Target, a C39 family peptidase from Acidobacteriota (possibly one domain of the protein): MPITTIQNVPLLPQPTDGVCWMKSAQMVYQWSQTSGNKGMKDPMSDSGFKTRYENNGDWWAGHNGILARTFNMKTHSSLSMDYDSLNKFMTKHGPVWTGLKKNWGGHNHGHVVVICGVADTGVLIHDPEPMNKGTAMWLTWDQINKAIKGITDADFQFLTAV

Starting binder, a nanobody (VHH): QVQLQESGGGLVQAGGSLRLSCAASGRNAEMPVMGWYRQAPGKERELVATITYLGRTKYADSVRGRFTIARDNAKNTVYLQMNSLNPEDTAVYYCNARRFSFGRGEEYEYWGQGTQVTVSS

This is the structural model for those sequences.
Amino acid sequence: MPITTIQNVPLLPQPTDGVCWMKSAQMVYQWSQTSGNKGMKDPMSDSGFKTRYENNGDWWAGHNGILARTFNMKTHSSLSMDYDSLNKFMTKHGPVWTGLKKNWGGHNHGHVVVICGVADTGVLIHDPEPMNKGTAMWLTWDQINKAIKGITDADFQFLTAV
Amino acid sequence: QVQLQESGGGLVQAGGSLRLSCAASGRNAEMPVMGWYRQAPGKERELVATITYLGRTKYADSVRGRFTIARDNAKNTVYLQMNSLNPEDTAVYYCNARRFSFGRGEEYEYWGQGTQVTVSS
Repeated sequence: MPITTIQNVPLLPQPTDGVCWMKSAQMVYQWSQTSGNKGMKDPMSDSGFKTRYENNGDWWAGHNGILARTFNMKTHSSLSMDYDSLNKFMTKHGPVWTGLKKNWGGHNHGHVVVICGVADTGVLIHDPEPMNKGTAMWLTWDQINKAIKGITDADFQFLTAV
Repeated sequence: QVQLQESGGGLVQAGGSLRLSCAASGRNAEMPVMGWYRQAPGKERELVATITYLGRTKYADSVRGRFTIARDNAKNTVYLQMNSLNPEDTAVYYCNARRFSFGRGEEYEYWGQGTQVTVSS
């Protein structure tokens, strides 16, 4: 199966440890500004969310619908993590703001990354962690599926610009 | 910290109805997920229902169609409407609230003291 990556998704590191949700939204936003018709709003244009970001405020999985409404993002409550499903999904919707439980690299915490590629072995993510650096890496299907299943209480686990 | 206060428990005849309420108070009382669990004597605590801030619900199979969870976000209060009660519903009902944080890895879970529901035949 071919490797598919979405072009023009930046890797934006988080400057503080609570703001993965904002940096991941900014990655999706910047991508949305480089392709066709887009309705996503700049996450930094909302003064409340900007202030929360500047104060290192975290975000909560049960409130993702509020975030999506404010940034004019599309919400998705489920997405099968396999090549065919994800490839079709990203072709239609672009890169995917993804809430998960980060459980690789010695971590065990709630986190947000951007899925922006797919191969027969797994997914490419842009992770705003570690602080001031970020990480672009491939996760296996086992890794991404386990991480996604680690959150059971999100209202919407996947957000997209289109 | 969040405090949860339950009310509405009591004794009811089989086939009857009760409405439980749980108000969250304190710092950060706007909890993303609220719900109800129950524990019958000699059994483990089990999920009854949950509701997210914008109203997405989950129900245990044993109560689906009989119980309805709702919340009033202005009051930080969750309700459980229990209809068609039967003796197997007899339990202590516990309010639960959770916050799963992205970023700093903080997971917070709060429990009420419990309210007894007794369904007599």

The site is built largely from target loops, including the stretch from Asp58 to His63 and another from Ile151 to Phe156, with strand residues such as Gly110 and Val112 alongside. The binder meets it with its three variable loops, CDR1, CDR2 and CDR3. Residues are numbered sequentially along each chain, not by an antibody convention. All structures and outcomes here come from a structure prediction model, and none has been tested by experiment.

## Step 1: Thr52 and Arg104

Thr52→Phe in CDR2, together with Arg104→His in CDR3, is likely a large improvement in predicted binding. Where the threonine touches only target Asp155, the phenyl ring also reaches Gly62, Asp153 and Ala154. His104 gives up the arginine's salt bridges to target Asp17 and Asp58, but stays against both and hydrogen-bonds to Asp17 and Asn56. Broader packing or a better polar fit could explain the gain, and the pairing does not separate them. Both edits are carried forward.

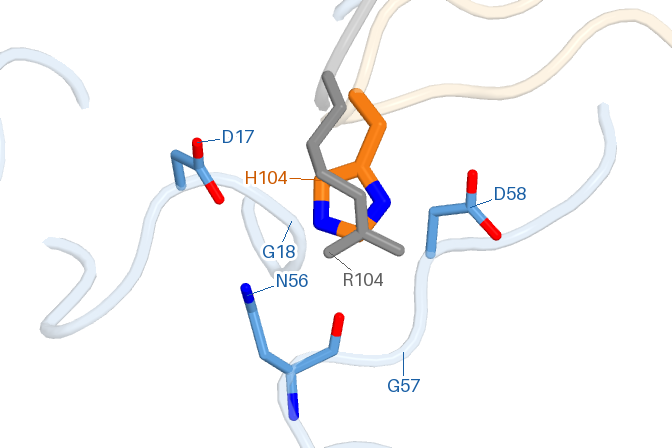
Arg104→His beside target Asp17, Gly18, Asn56 and Asp58, with the old side chain gray, the new one orange and target residues blue. These views use one predicted model apiece and draw its polar contacts as dashes; the discussion ignores those that don't recur across predictions.

## Step 2: Leu54 and Phe102

Judged against the best design so far, Leu54→Gly with Phe102→Ile is predicted to diminish binding. In CDR2, the leucine rests against target Gly65, Ile66 and Arg69, while glycine makes no lasting contact. In CDR3, Ile102 keeps the backbone hydrogen bond to target Trp59 but loses the ring's contacts with Gly99, His111 and Ile151. Both edits remove nonpolar surface, so either may be responsible, and neither is kept.

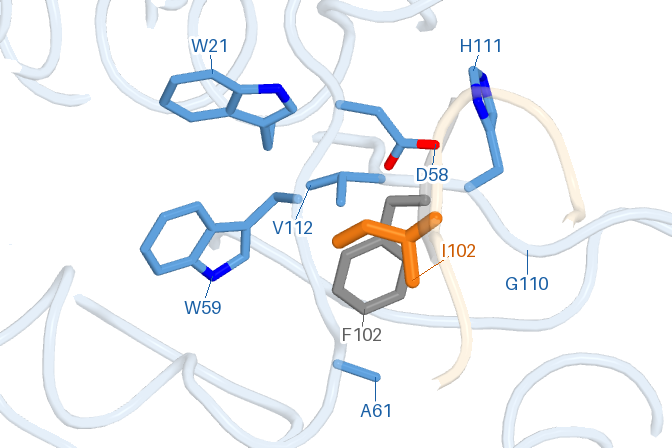
Phe102→Ile among target Trp59, Ala61, Gly110, His111 and Val112.

## Step 3: Phe102

With Phe102→Ala, the binder is expected to bind far less tightly, and it can no longer be placed reliably on the target. The ring normally sits in a pocket that includes target Ala61, Gly99, His111, Val112 and Ile151. A methyl group cannot fill that space, which suggests that the ring anchors the loop. Phe102 stays.

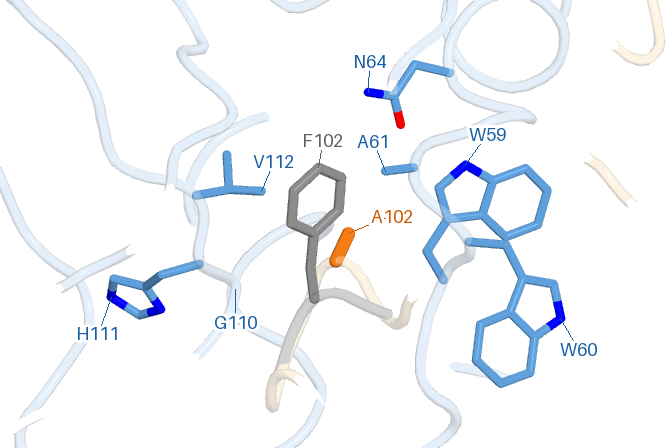
Phe102→Ala near target Trp59, Ala61, His111 and Val112.

## Step 4: Arg98

Applied to the best design so far, Arg98→Tyr strongly disfavors binding in the prediction. This CDR3 arginine forms a salt bridge with target Asp153. Tyrosine still touches the aspartate but offers it no countercharge, and hydrogen bonds from binder Arg56 and His104 also disappear. The lost charge pairing is the most direct explanation, and Arg98 is retained.

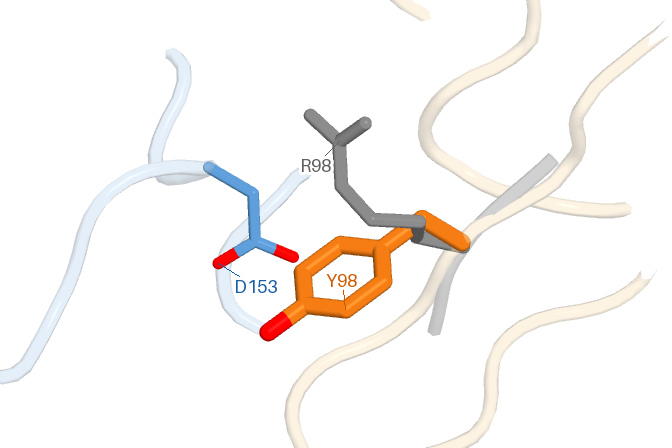
Arg98→Tyr next to target Asp153.

## Step 5: Phe100

Once Phe100→Val is in the sequence, predicted affinity is about unchanged. Valine loses the CDR3 ring's packing against target Ala61, Lys101, Gly110 and Ile151, and touches Asp153 instead. The backbone hydrogen bond to target Ala61 survives, so the main chain may matter more here than the ring does. With nothing gained, the edit is set aside.

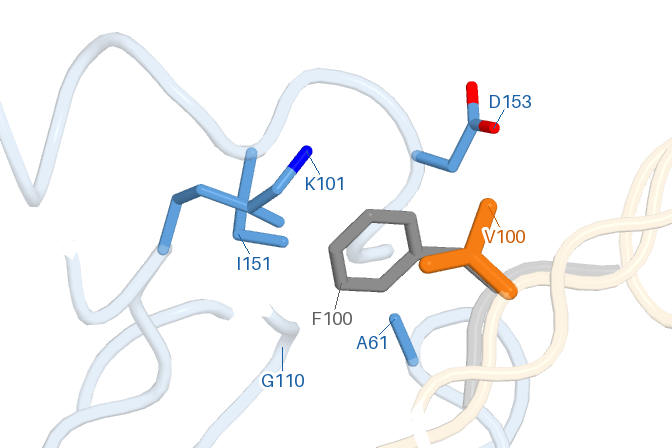
Phe100→Val among target Ala61, Lys101, Gly110, Ile151 and Asp153.

## Step 6: Phe52 and Phe100

The variant with Phe52→Ile and Phe100→Met is predicted to show far weaker binding than the best design so far. No dependable complex emerges, so the new contacts cannot be read. One edit removes the ring lying along target Asp153 to Asp155, and the other removes the ring beside target Ile151. The tolerance of valine at binder position 100 points tentatively to Ile52, but methionine is not tested alone. Both edits are dropped.

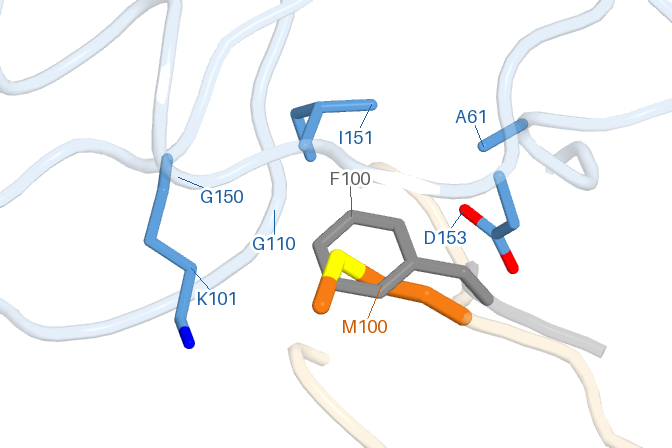
Phe100→Met near target Ala61, Lys101, Gly110 and Ile151.

## Step 7: Met31

Met31→Thr is likely a wash for predicted binding. This CDR1 methionine has no persistent contact with the target, and threonine only grazes target His63. Binder Phe52 loses its contact with target Gly62, apparently at little cost. Position 31 seems to lie at the margin of the interface, and methionine remains.

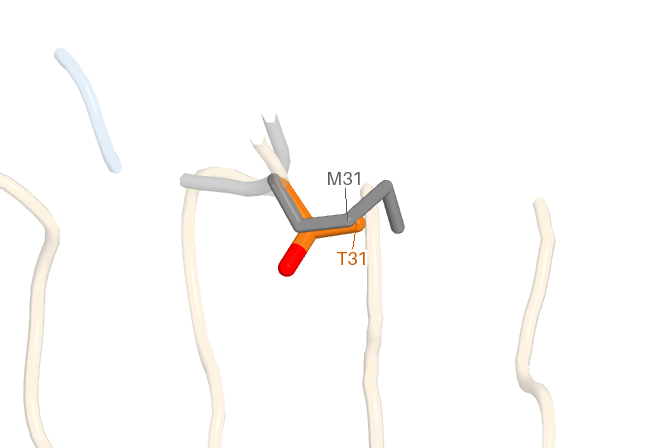
Met31→Thr, with no target residue close enough to be drawn.

## Step 8: Phe52

Judged against the best design so far, Phe52→Tyr confers essentially no change in modelled binding. The ring still lies along target Asp153, Ala154 and Asp155, though it leaves Gly62, and tyrosine adds hydrogen bonds to the target backbone at Thr152 and Ala154. Such bonds replace ones that water would otherwise make, which may be why they bring no net gain. Phenylalanine is kept.

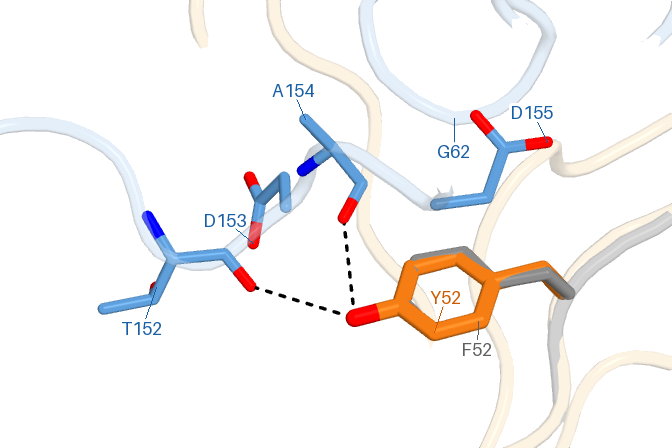
Phe52→Tyr beside target Gly62 and Thr152 to Asp155.

## Step 9: Glu106

With Glu106→Arg, the binder is expected to bind more tightly. The CDR3 glutamate holds a negative charge close to target Asp58, whereas arginine forms a salt bridge with it and lies against target Trp60. Binder Ser101 and Tyr108 also come into contact with that tryptophan. Turning repulsion into attraction, while covering more of an aromatic surface, plausibly accounts for the gain. Arg106 is carried forward.

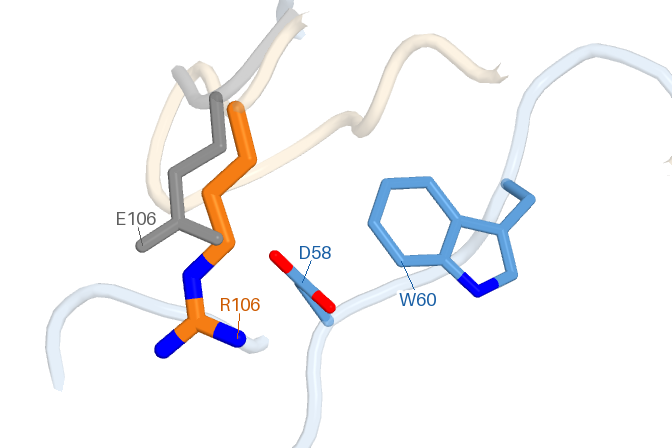
Glu106→Arg beside target Asp58 and Trp60.

## Step 10: Phe100

Applied to the best design so far, Phe100→Leu is computed to be roughly neutral for binding. Leucine keeps the backbone hydrogen bond to target Ala61 and the contact with Ile151, while losing Lys101 and Gly110. As with valine, a smaller nonpolar side chain appears sufficient when the backbone pairing holds. The design stays as it is.

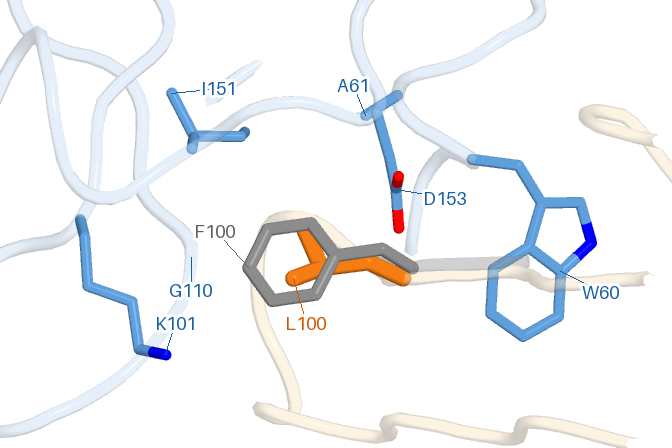
Phe100→Leu among target Ala61, Lys101, Gly110 and Ile151.

## Step 11: Ser101

Once Ser101→Arg is in the sequence, affinity is predicted to be far lower. The CDR3 serine hydrogen-bonds to target Asp58 and touches Trp60. Arginine touches both and forms a salt bridge with Asp58, but binder His104 loses hydrogen bonds to target Asp17 and Asn56, and binder Tyr53 leaves target Ile66. The long side chain may crowd the loop, particularly as binder Arg106 already pairs with the same aspartate. Serine is retained.

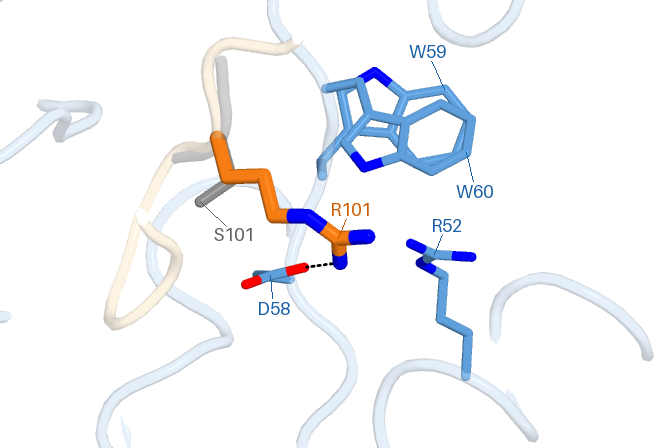
Ser101→Arg near target Arg52, Asp58, Trp59 and Trp60.

## Step 12: Phe102

The Phe102→Asn variant is expected to show much weaker binding than the best design so far. Asparagine gains hydrogen bonds with target Asn64 and the Trp59 backbone, and its own backbone pairs with target His111. However, it loses the ring's packing against target Trp97, Gly99, Gly110, His111 and Ile151, and binder His104 loosens its hold on target Gly18 and Asn56. As the alanine result also suggests, this pocket seems to need nonpolar bulk, which new hydrogen bonds do not replace. The edit is discarded.

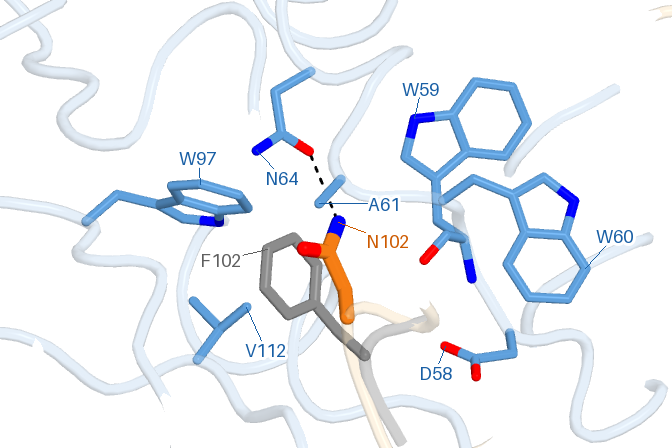
Phe102→Asn among target Trp59, Ala61, Asn64, Trp97 and Val112.

## Step 13: Gly103

Gly103→Ala is likely a setback for predicted binding. The CDR3 glycine makes a backbone hydrogen bond with target Gly110. Alanine loses it, bonding instead to target Asp58 and touching Gly18, while binder His104 loses its packing against target Asp17 and Gly18. Glycine fits tight spaces and allows unusual backbone angles, so even a methyl group may shift this part of the loop. Gly103 stays.

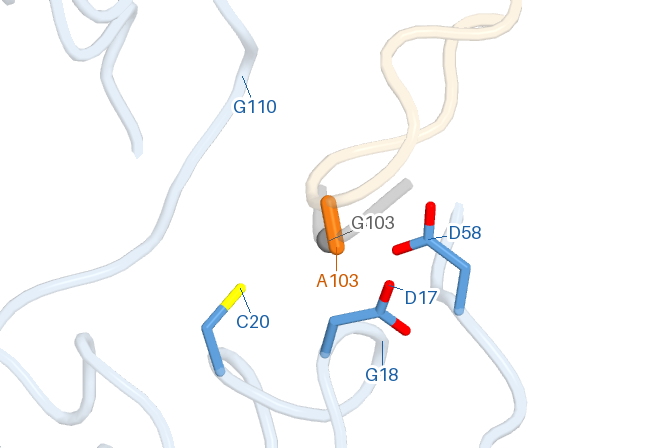
Gly103→Ala near target Asp17, Gly18, Asp58 and Gly110.

## Step 14: Phe52 and Gly103

Judged against the best design so far, Phe52→Ser with Gly103→Ser is predicted to diminish binding greatly. The binder's position on the target becomes too uncertain to interpret. Ser52 lacks the ring that covers target Gly62 and Asp153 to Asp155, and Ser103 adds a side chain where alanine is already unfavorable. Either or both could be responsible, and neither is adopted.

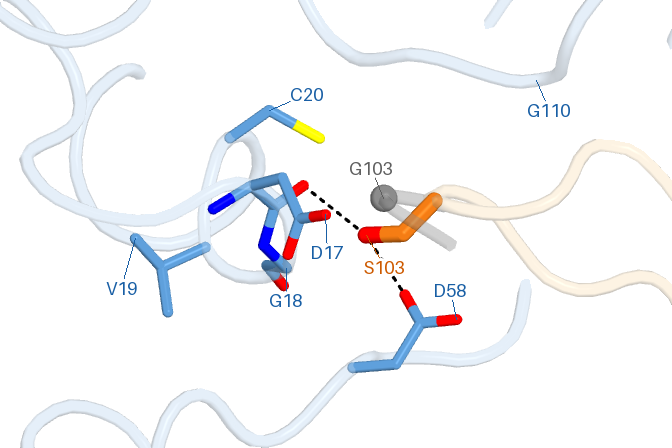
Gly103→Ser near target Asp17, Gly18, Cys20, Asp58 and Gly110.

## Step 15: Leu54 and Ser101

With Leu54→Phe and Ser101→Thr, the binder is expected to bind much less tightly. Phe54 keeps the leucine's contact with target Ile66 but loses Gly65 and Arg69. Thr101 preserves the hydrogen bond to target Asp58, yet it no longer touches target Trp60, and neither do binder Arg106 and Tyr108. The extra methyl may disturb the group around the tryptophan, or the ring may fit the target helix poorly. The two effects cannot be separated, and both edits are dropped.

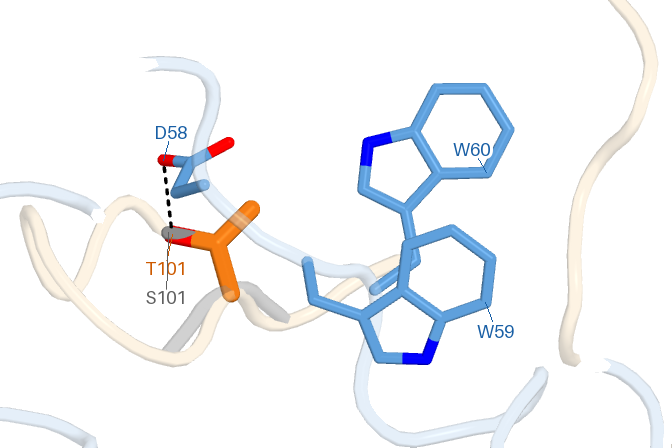
Ser101→Thr beside target Asp58, Trp59 and Trp60.

## Step 16: Val33

Applied to the best design so far, Val33→Lys favors binding in the prediction. The CDR1 valine merely touches target Asp153. Lysine keeps that contact, adds a salt bridge, and hydrogen-bonds to both the side chain and backbone of target Thr152. Its amino group appears well matched to this acidic, polar loop, enough to outweigh a new close approach between binder Arg106 and the like-charged target Arg52. Lys33 is carried forward.

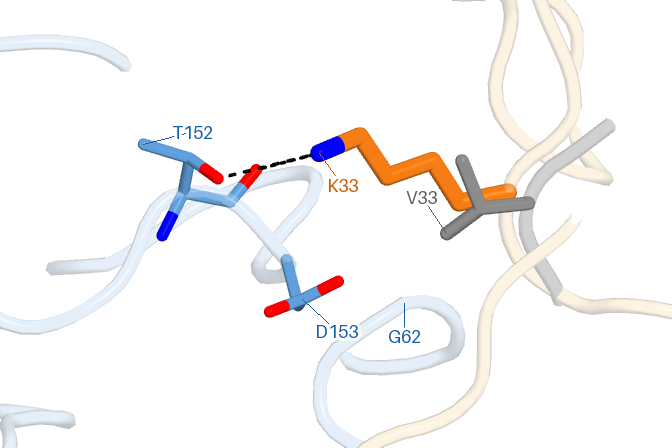
Val33→Lys beside target Gly62, Thr152 and Asp153.

## Step 17: Tyr53

Once Tyr53→Trp is in the sequence, affinity is predicted to be lower. The CDR2 tyrosine rests against target His63, and tryptophan keeps that contact while also reaching Ile66. Binder Arg106 also moves away from target Arg52. These changes look helpful, so the contacts do not explain the loss. Tyrosine remains.

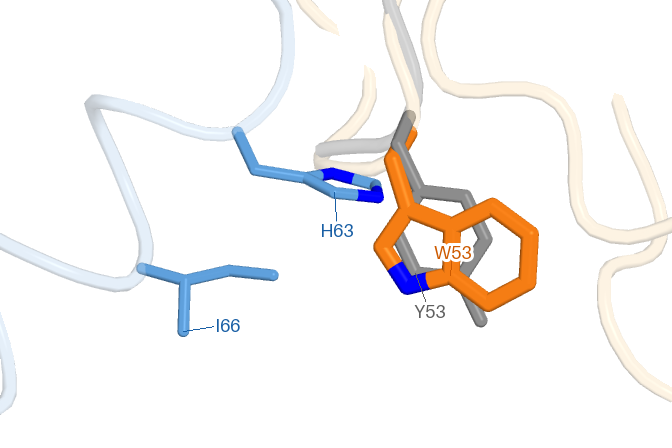
Tyr53→Trp next to target His63 and Ile66.

## Step 18: His104 and Arg106

The variant with His104→Arg and Arg106→Glu is predicted to show weaker binding than the best design so far. Both edits restore starting residues. Arg104 regains salt bridges to target Asp17 and Asp58 but loses the histidine's contacts with Gly18. Glu106 gives up target Trp60 and again places a negative charge beside Asp58. Step 9 suggests that the glutamate alone could explain the decline, so the relative merit of histidine and arginine at position 104 remains open. Neither edit is kept.

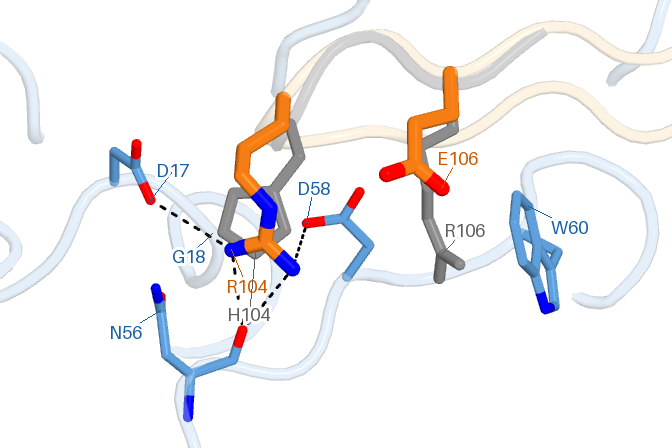
His104→Arg and Arg106→Glu near target Asp17, Gly18, Asn56, Asp58 and Trp60.

## The final design

The best design overall is the one from step 16, which carries Val33→Lys, Thr52→Phe, Arg104→His and Glu106→Arg. Its interface is modelled with confidence, and it is predicted to bind far better than the starting nanobody.

Final sequence: QVQLQESGGGLVQAGGSLRLSCAASGRNAEMPKMGWYRQAPGKERELVATIFYLGRTKYADSVRGRFTIARDNAKNTVYLQMNSLNPEDTAVYYCNARRFSFGHGREYEYWGQGTQVTVSS

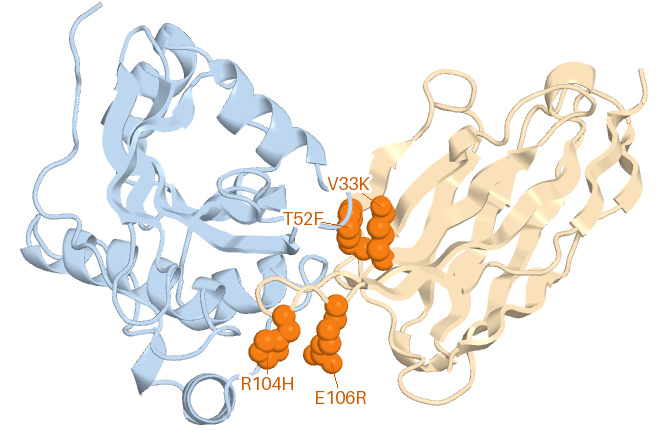
The whole final complex, with the target pale blue, the binder pale orange and the side chains that differ from the start shown as orange spheres.

## What the target wants from a binder

The predictions favor a CDR3 that places a large nonpolar ring, Phe102, in the pocket formed by target Ala61, Trp97, His111, Val112 and Ile151. Around that anchor, binder residues 100, 102 and 103 pair through their backbones with target Ala61, Trp59 and Gly110. Position 100 accepts phenylalanine, leucine or valine, while the small Ser101 and Gly103 are best left alone.

The predictions also favor positive charges facing the target's aspartates: binder Lys33 and Arg98 at Asp153, and binder Arg106 at Asp58 and the nearby Trp60. In CDR2, phenylalanine and tyrosine serve about equally at position 52. Tyr53 is preferred to tryptophan, and Leu54 is worth keeping against the target helix, although it is changed only in paired edits. His104 fits the polar patch at target Asp17 and Asn56, without being shown to be essential.

The changes to avoid are a small or polar residue at binder position 102, added bulk at 101 or 103, loss of the charge at 98, and an acid at 106. A new salt bridge or hydrogen bond is not enough in itself, since it appears to help only when the surrounding contacts are largely preserved.